The target is a bacterial BPSL0067 family protein.

Target sequence: MSYVAANPEAYEGKKVGSGQCVAYVQIAANAPGTGTWKEGIKVIGSQPGTIAKGTVIATFVNGHYPNLSTGNHAAIYLSHDSAGIKVLDQWSGHPVTPRLISPHGGQGSASNDADAFSVVE

Starting nanobody, numbered sequentially: QVQLVESGGGLVRTGGSLRLSCAASGSISRYDEMKWYRQAPGLQREWIATIFYDGETDYASSVEGRFTGSRENEETVYLYLNNLEPEDTAVYYCEVHSVRTWKTYWGQGTQVTVSS

Modelled complex:
């Protein structure tokens, strides 16, 4: 159902595949092509411990991962609480690093708003 | 294990500008994102900007085009406030979530007051 990386930290500090966010999760968690991704549960609002560490999460529009140049993102989930989602992710020019994605209630870019992320199924 | 100190606030007239600084010390990684929030009297704290480790900045719609964030180094970020309006009156806070400690730290804030 979901896609889970067994050892997501092994990639820390490295450029994975193309260096885009999707390449990391596809390589680390064997996630399929983005056209097949379905929106699972919202990360924010679920109980901590419901989502396994290493689970692929992403932003969705109408239940689908949009194939846009900006405004969409995929990451590896580590944990979450009311302050946001702890992830490992990469994007162009930014190797795989840990970060906290804070909730911003739909303000700013979806890629930087914890409220925009759901589990990839 | 992280301390944050904001500075640069003050009283300005409508249309004026200020530069806010946030200096961090302690368990800081070069990858830690530094964020700006503000809190007007009687309102909840509002996220206004996130400054990434390479200096890229994401903004809340309420300040986009008027405020500019920048990163000087691992420990210091700025927020340039331009075209200030009375509605921008607030205490401005910086915040970091340290990836070394996995804890969120806040500064004590710096007051910005915009007179009409």
């Amino acid at each position: 159902m979901s896609y889970v990386a067994a050892n997501p930290e092994a990639y820390e500090g490295k450029k994975v595949g193309s260096g885009q966010c999707v390449a990391y999760v596809q390589i680390a968690a064997n996630a399929p092509g983005t056209g097949t991704w379905k929106e699972g549960i919202k990360v924010i609002g679920s109980q901590p411990g419901t989502i396994a560490k290493g689970t692929v999460i992403a932003t969705f529009v109408n239940g689908h991962y949009p194939n846009l140049s900006t405004g969409n993102h995929a990451a590896i989930y580590l944990s979450h609480d009311s302050a946001g989602i702890k992830v490992l992710d990469q994007w162009s020019g930014h190797p795989v690093t840990p970060r906290l994605i804070s909730p911003h209630g739909g303000q700013g870019s979806a890629s930087n708003d914890a409220d925009a992320f759901s589990v990839v199924e | 294990q992280v301390q944050l100190v904001e500075s640069g606030g003050g009283l300005v007239r409508t249309g004026g500008s200020l530069r806010l600084s946030c200096a961090a010390s302690g368990s800081i990684s070069r990858y830690d994102e530094m964020k700006w929030y503000r809190q007007a009297p009687g309102l909840q704290r509002e996220w206004i900007a996130t400054i990434f480790y390479d200096g890229e900045t994401d903004y809340a719609s309420s300040v986009e085009g008027r405020f500019t964030g920048s990163r000087e180094n691992e420990e210091t970020v700025y927020l340039y406030l331009n075209n200030l309006e009375p509605e921008d009156t607030a205490v401005y806070y910086c915040e970091v979530h340290s990836v070394r400690t996995w804890k969120t730290y806040w500064g004590q804030g710096t007051q910005v007051t915009v007179s009409s």

The structures and binding effects described here may be plausible, but all were computed and none measured.

The first trial was D58Q, in the binder's CDR2. Our model suggests that it hindered recognition of the target. Asp58 had rested against the target's Ser109 and hydrogen-bonded to its backbone and to Asn112. The variant could not be placed reliably, but a longer, neutral side chain may fit this loop less well.

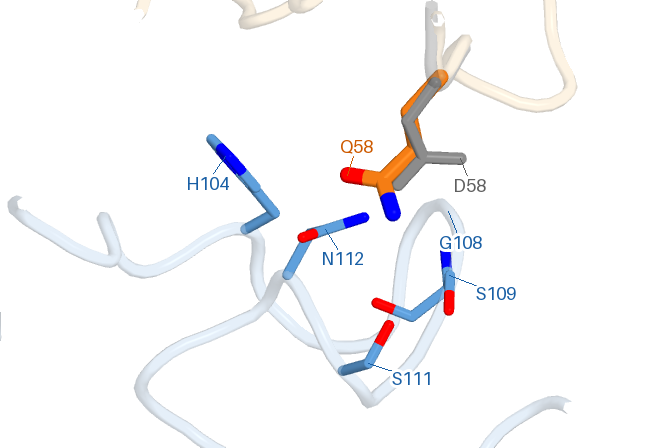
D58Q laid onto the parent's pose near target Ser109 and Asn112, with the old side chain gray, the new one orange and target residues blue. Dashes in these pictures mark polar contacts in a single prediction; the text counts only contacts that most of the models share.

The next trial combined T50K+D54Y+D58Y+T104Q. Predicted affinity, with the parent as reference, decreased. The swaps removed Asp58 and also Asp54, which had hydrogen-bonded to target His94, whereas the two threonines had only grazed the target. No dependable pose emerged, and no single swap can be blamed.

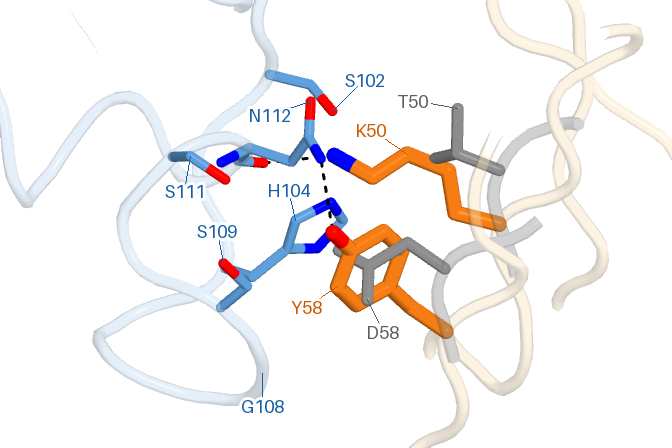
D58Y and T50K near target His104, Ser109 and Asn112.

F52H, in CDR2, left the predicted interaction with the target about as it was. Phe52 had packed against the target's Trp91 and Asn112. Histidine hydrogen-bonded to Asn112 instead, while binder Trp102 lost touch with target Leu78. The polar contact may have offset the lost packing, but the parent was retained.

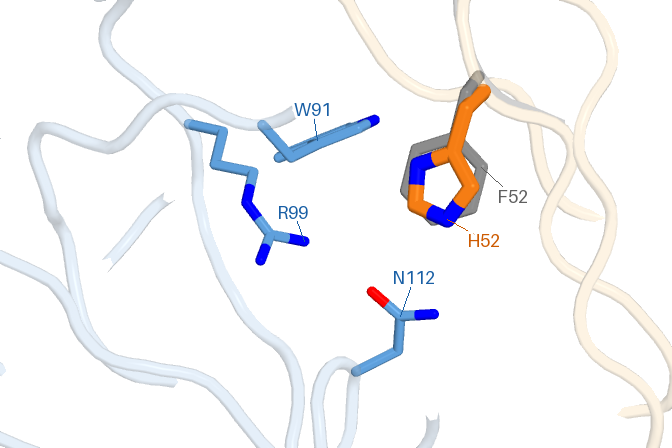
F52H beside target Trp91 and Asn112.

The neighboring Y53V change was predicted to hurt binding. Tyr53 had lain against target His94, and a short, branched valine probably cannot replace the broad face of a ring. The variant's own pose was uncertain.

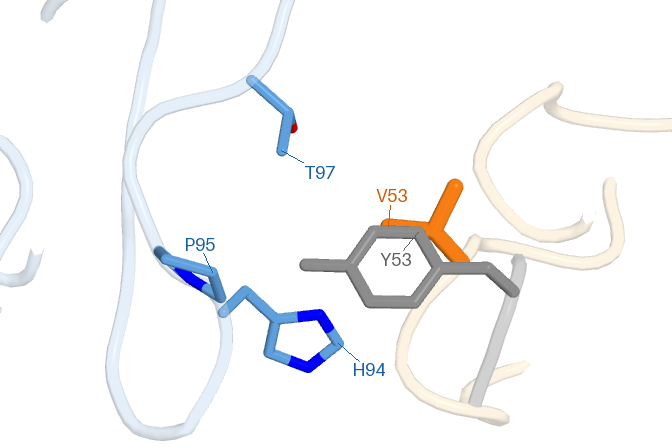
Y53V laid onto the parent's pose near target His94 and Pro95.

For Y53F, the model suggested enhanced recognition of the target. Phenylalanine preserved the packing on target His94 and extended it to Gly93, although binder Trp102 again lost Leu78. The ring thus seemed the useful part, and shedding the hydroxyl may have let it settle closer to the loop. This design became the parent.

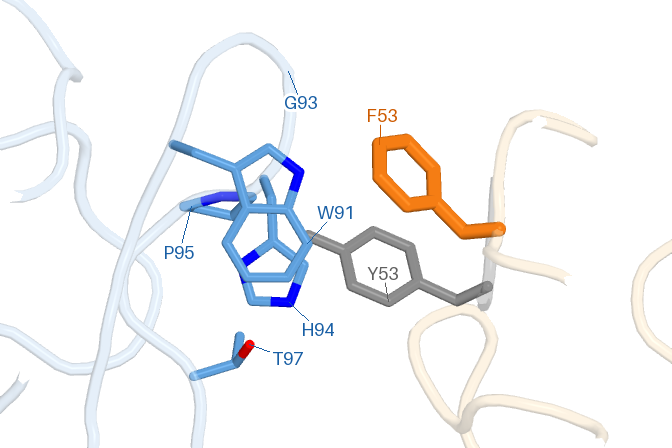
Y53F beside target Gly93 and His94.

Following W102Q, in CDR3, computed affinity fell sharply. Trp102 had spread across the target's strand residues Lys86, Pro98 and Arg99. An indole can cover both a proline ring and the hydrocarbon stems of basic side chains, a surface that glutamine probably cannot match. The variant had no reliable pose.

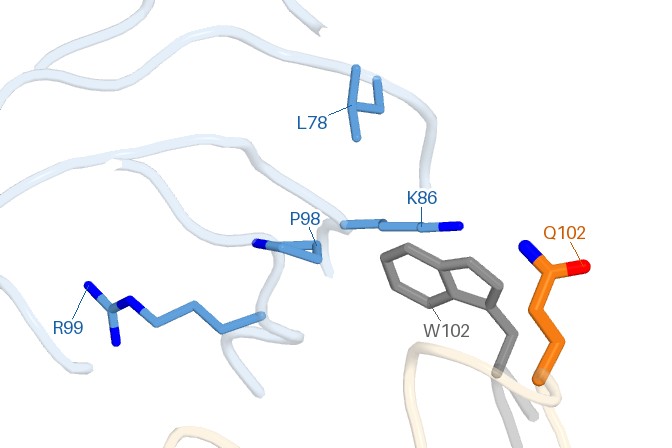
W102Q near target Lys86, Pro98 and Arg99.

The combination E33G+T57A+V99L+T104S greatly weakened the predicted interaction. In CDR1, Glu33 had formed a salt bridge with target Arg99, and in CDR3, Val99 had packed on target Pro98. Neither threonine had a lasting contact. Lost charge pairing or a bulkier residue at binder position 99 could have mattered, but without a settled pose the causes could not be separated.

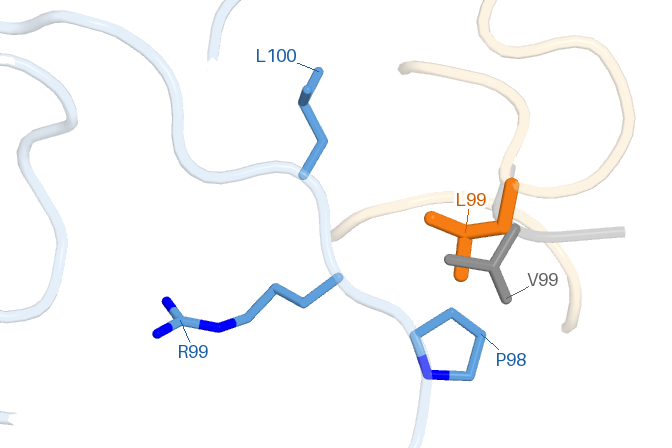
V99L near target Pro98, Arg99 and Leu100.

The F53Y+H97Q+R100S+K103R change was expected to hurt binding badly. It restored the less favored tyrosine at position 53 and replaced binder His97, which had packed on target Leu100. The binder's Arg100 and Lys103 had not engaged the target consistently. The variant's placement was unclear, as was each swap's share of the loss.

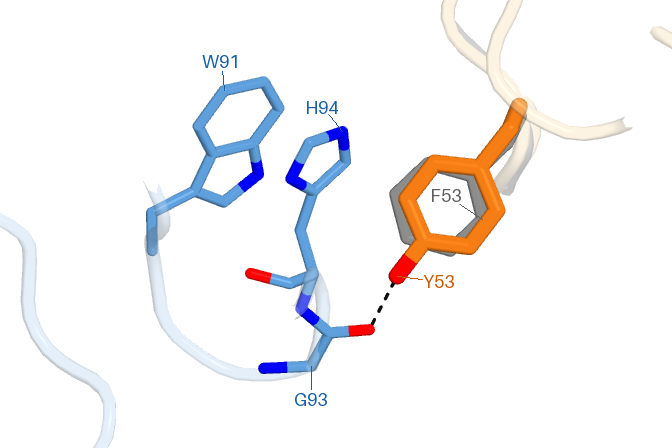
F53Y near target Trp91, Gly93 and His94.

The model suggested that T50P hindered recognition. Binder Thr50 had only brushed target His104, so lost contact explains little. Proline restricts the backbone and lacks an amide hydrogen, and it may have disturbed the start of CDR2, though no trustworthy pose was available to show this.

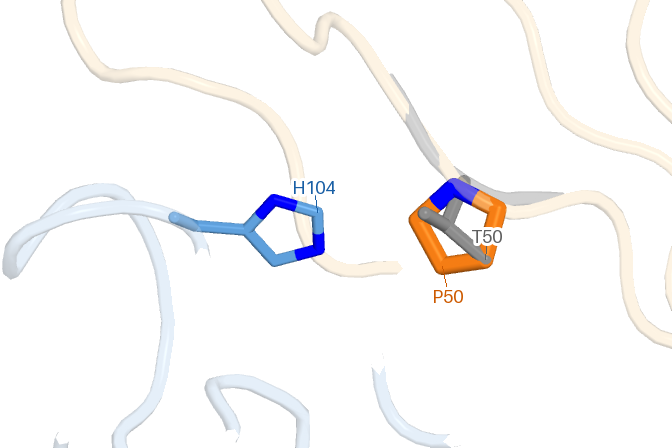
T50P near target His104.

After F52Y+F53I+Y59H+V99L, predicted affinity dropped far below the parent's. In the parent, Phe52 had packed on target Asn112, Phe53 on Gly93 and His94, and Val99 on Pro98, while Tyr59 had skimmed Gly108. The variant found no convincing pose. Losing the ring at position 53 echoed Y53V, but its effect was not isolated here.

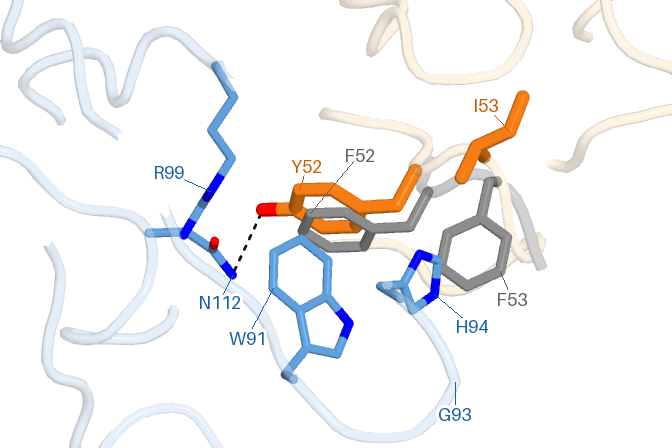
F53I and F52Y near target Trp91, His94 and Asn112.

T104I, in CDR3, severely weakened the modelled interaction. Binder Thr104 had made no persistent contact with the target, and the variant could not be positioned with confidence, so the contacts do not explain this result.

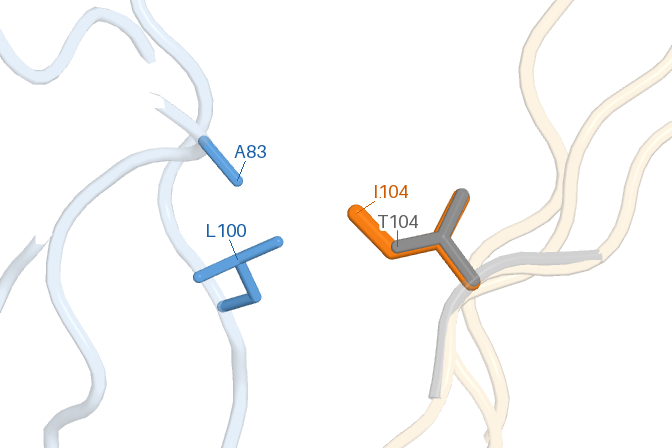
T104I laid onto the parent's pose near target Ala83 and Leu100.

The V99T change was predicted to help binding. Threonine packed on target Pro98 as valine had, and binder Glu33 added packing against target Arg99. Threonine keeps valine's branched shape but exchanges a methyl for a hydroxyl, which may suit a site next to a charged arginine. The swap was carried into the new parent.

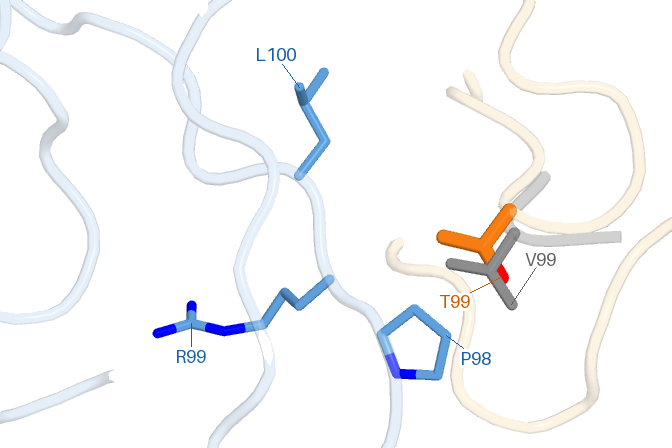
V99T beside target Pro98 and Arg99.

According to the model, F52V+D58E+H97N+T99S strongly hindered recognition. Val52 packed on target Trp91, where Phe52 had met Asn112. Glu58 still hydrogen-bonded to target Ser109 and Asn112 but no longer lay against Gly108. Asn97 kept the contact with target Leu100 and added a hydrogen bond to Ser102, Ser99 stayed on Pro98, and binder Trp102 reached Leu100.

The pose shifted, however. In the binder's framework, Trp47 lost target His104 and Ser61 lost its hydrogen bonds to target Gln107. These more distant losses may have outweighed the local gains.

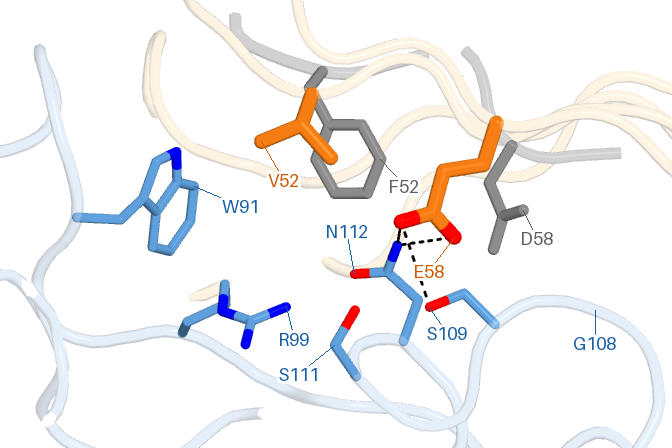
D58E and F52V near target Trp91, Ser109 and Asn112.

With E33P+D54G+H97N+S98N, computed affinity increased. Pro33 gave up the salt bridge and packing with target Arg99, while Asn97 packed on target Leu100 as histidine had. Binder positions 54 and 98 had no stable contact in either parent or variant. The gains appeared in CDR2: Phe52 packed on target Trp91, Glu56 hydrogen-bonded to Trp91, and the Phe53 backbone bonded to His94, although Phe53 left Gly93.

Proline and glycine alter backbone preferences and may have helped the loops reseat, but no swap can be credited alone. The salt bridge was evidently dispensable in this combination, and all four swaps passed into the parent.

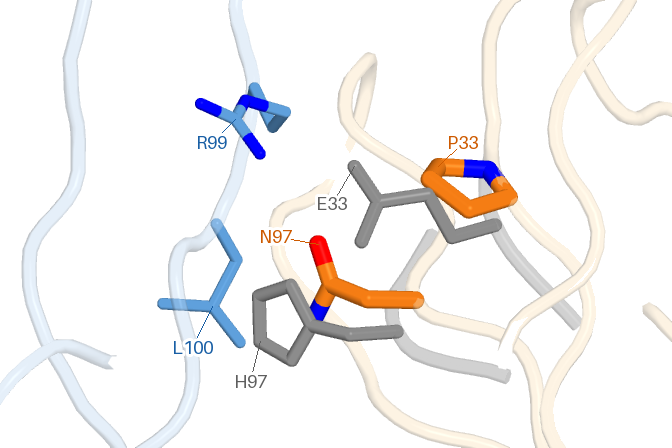
E33P and H97N near target Arg99 and Leu100.

Y31V+F52Q+F53Q+E56M weakened the predicted interaction considerably. Val31 lost the tyrosine's packing on target Pro95 and Thr97. Gln52 hydrogen-bonded to target Asn112 but gave up the packing there and on Trp91, and Gln53 made only glancing contact with Trp91 and His94. Met56 packed on Trp91 in place of glutamate's hydrogen bonds to Trp91 and His94, and binder Thr99 lost contact with target Arg99. Removing aromatic surface and polar partners together probably loosened the fit.

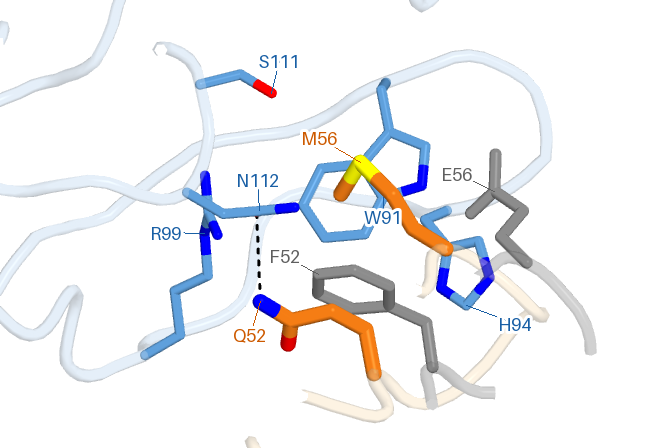
F52Q and E56M near target Trp91, His94 and Asn112.

The D58N change was predicted to hurt binding substantially. Asparagine kept the packing on target Gly108 and Ser109 and the hydrogen bond to the Ser109 backbone, but lost the bond to Asn112. Because the two side chains are nearly the same shape, this suggests that the site depends on a carboxylate, whose oxygens can both accept hydrogen bonds. The parent kept Asp58.

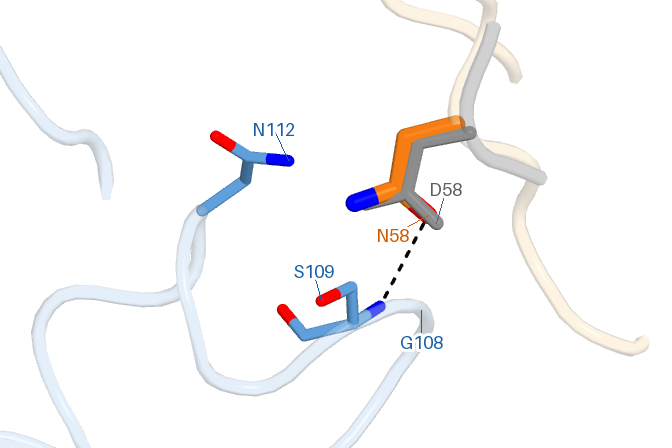
D58N beside target Gly108, Ser109 and Asn112.

The best design overall carried E33P+Y53F+D54G+H97N+S98N+V99T. It had a confidently modelled interface and was predicted to bind far better than the starting nanobody.

Final sequence: QVQLVESGGGLVRTGGSLRLSCAASGSISRYDPMKWYRQAPGLQREWIATIFFGGETDYASSVEGRFTGSRENEETVYLYLNNLEPEDTAVYYCEVNNTRTWKTYWGQGTQVTVSS

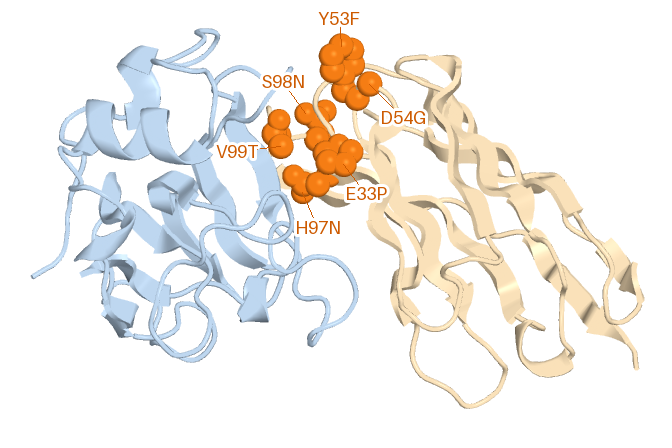
The whole final complex, with the target pale blue, the binder pale orange and side chains that differ from the start as orange spheres.

Against the target's loops, the predictions favor aspartate at binder position 58, bonding to Ser109 and Asn112, and phenylalanine at 53, lying on His94. Phe52 and Glu56 supplied further packing and hydrogen bonds around target Trp91, with histidine tolerated at 52. Binder Lys35, Trp47 and Ser61 were never varied, but held the target's Ser102, His104, Gln107 and Gly108.

Along the target's strands, the predictions favor tryptophan at binder position 102, covering Lys86 and Pro98 through Leu100, and a compact threonine at 99, against Pro98 and Arg99. Binder Tyr31 covered target Pro95 and Thr97, and Asn97 met target Leu100, though neither was tested alone. The predictions argue against an amide at binder position 58 or 102, valine at 53, proline at 50 and isoleucine at 104, and for caution with combinations that pull the framework away from the target's His104 and Gln107.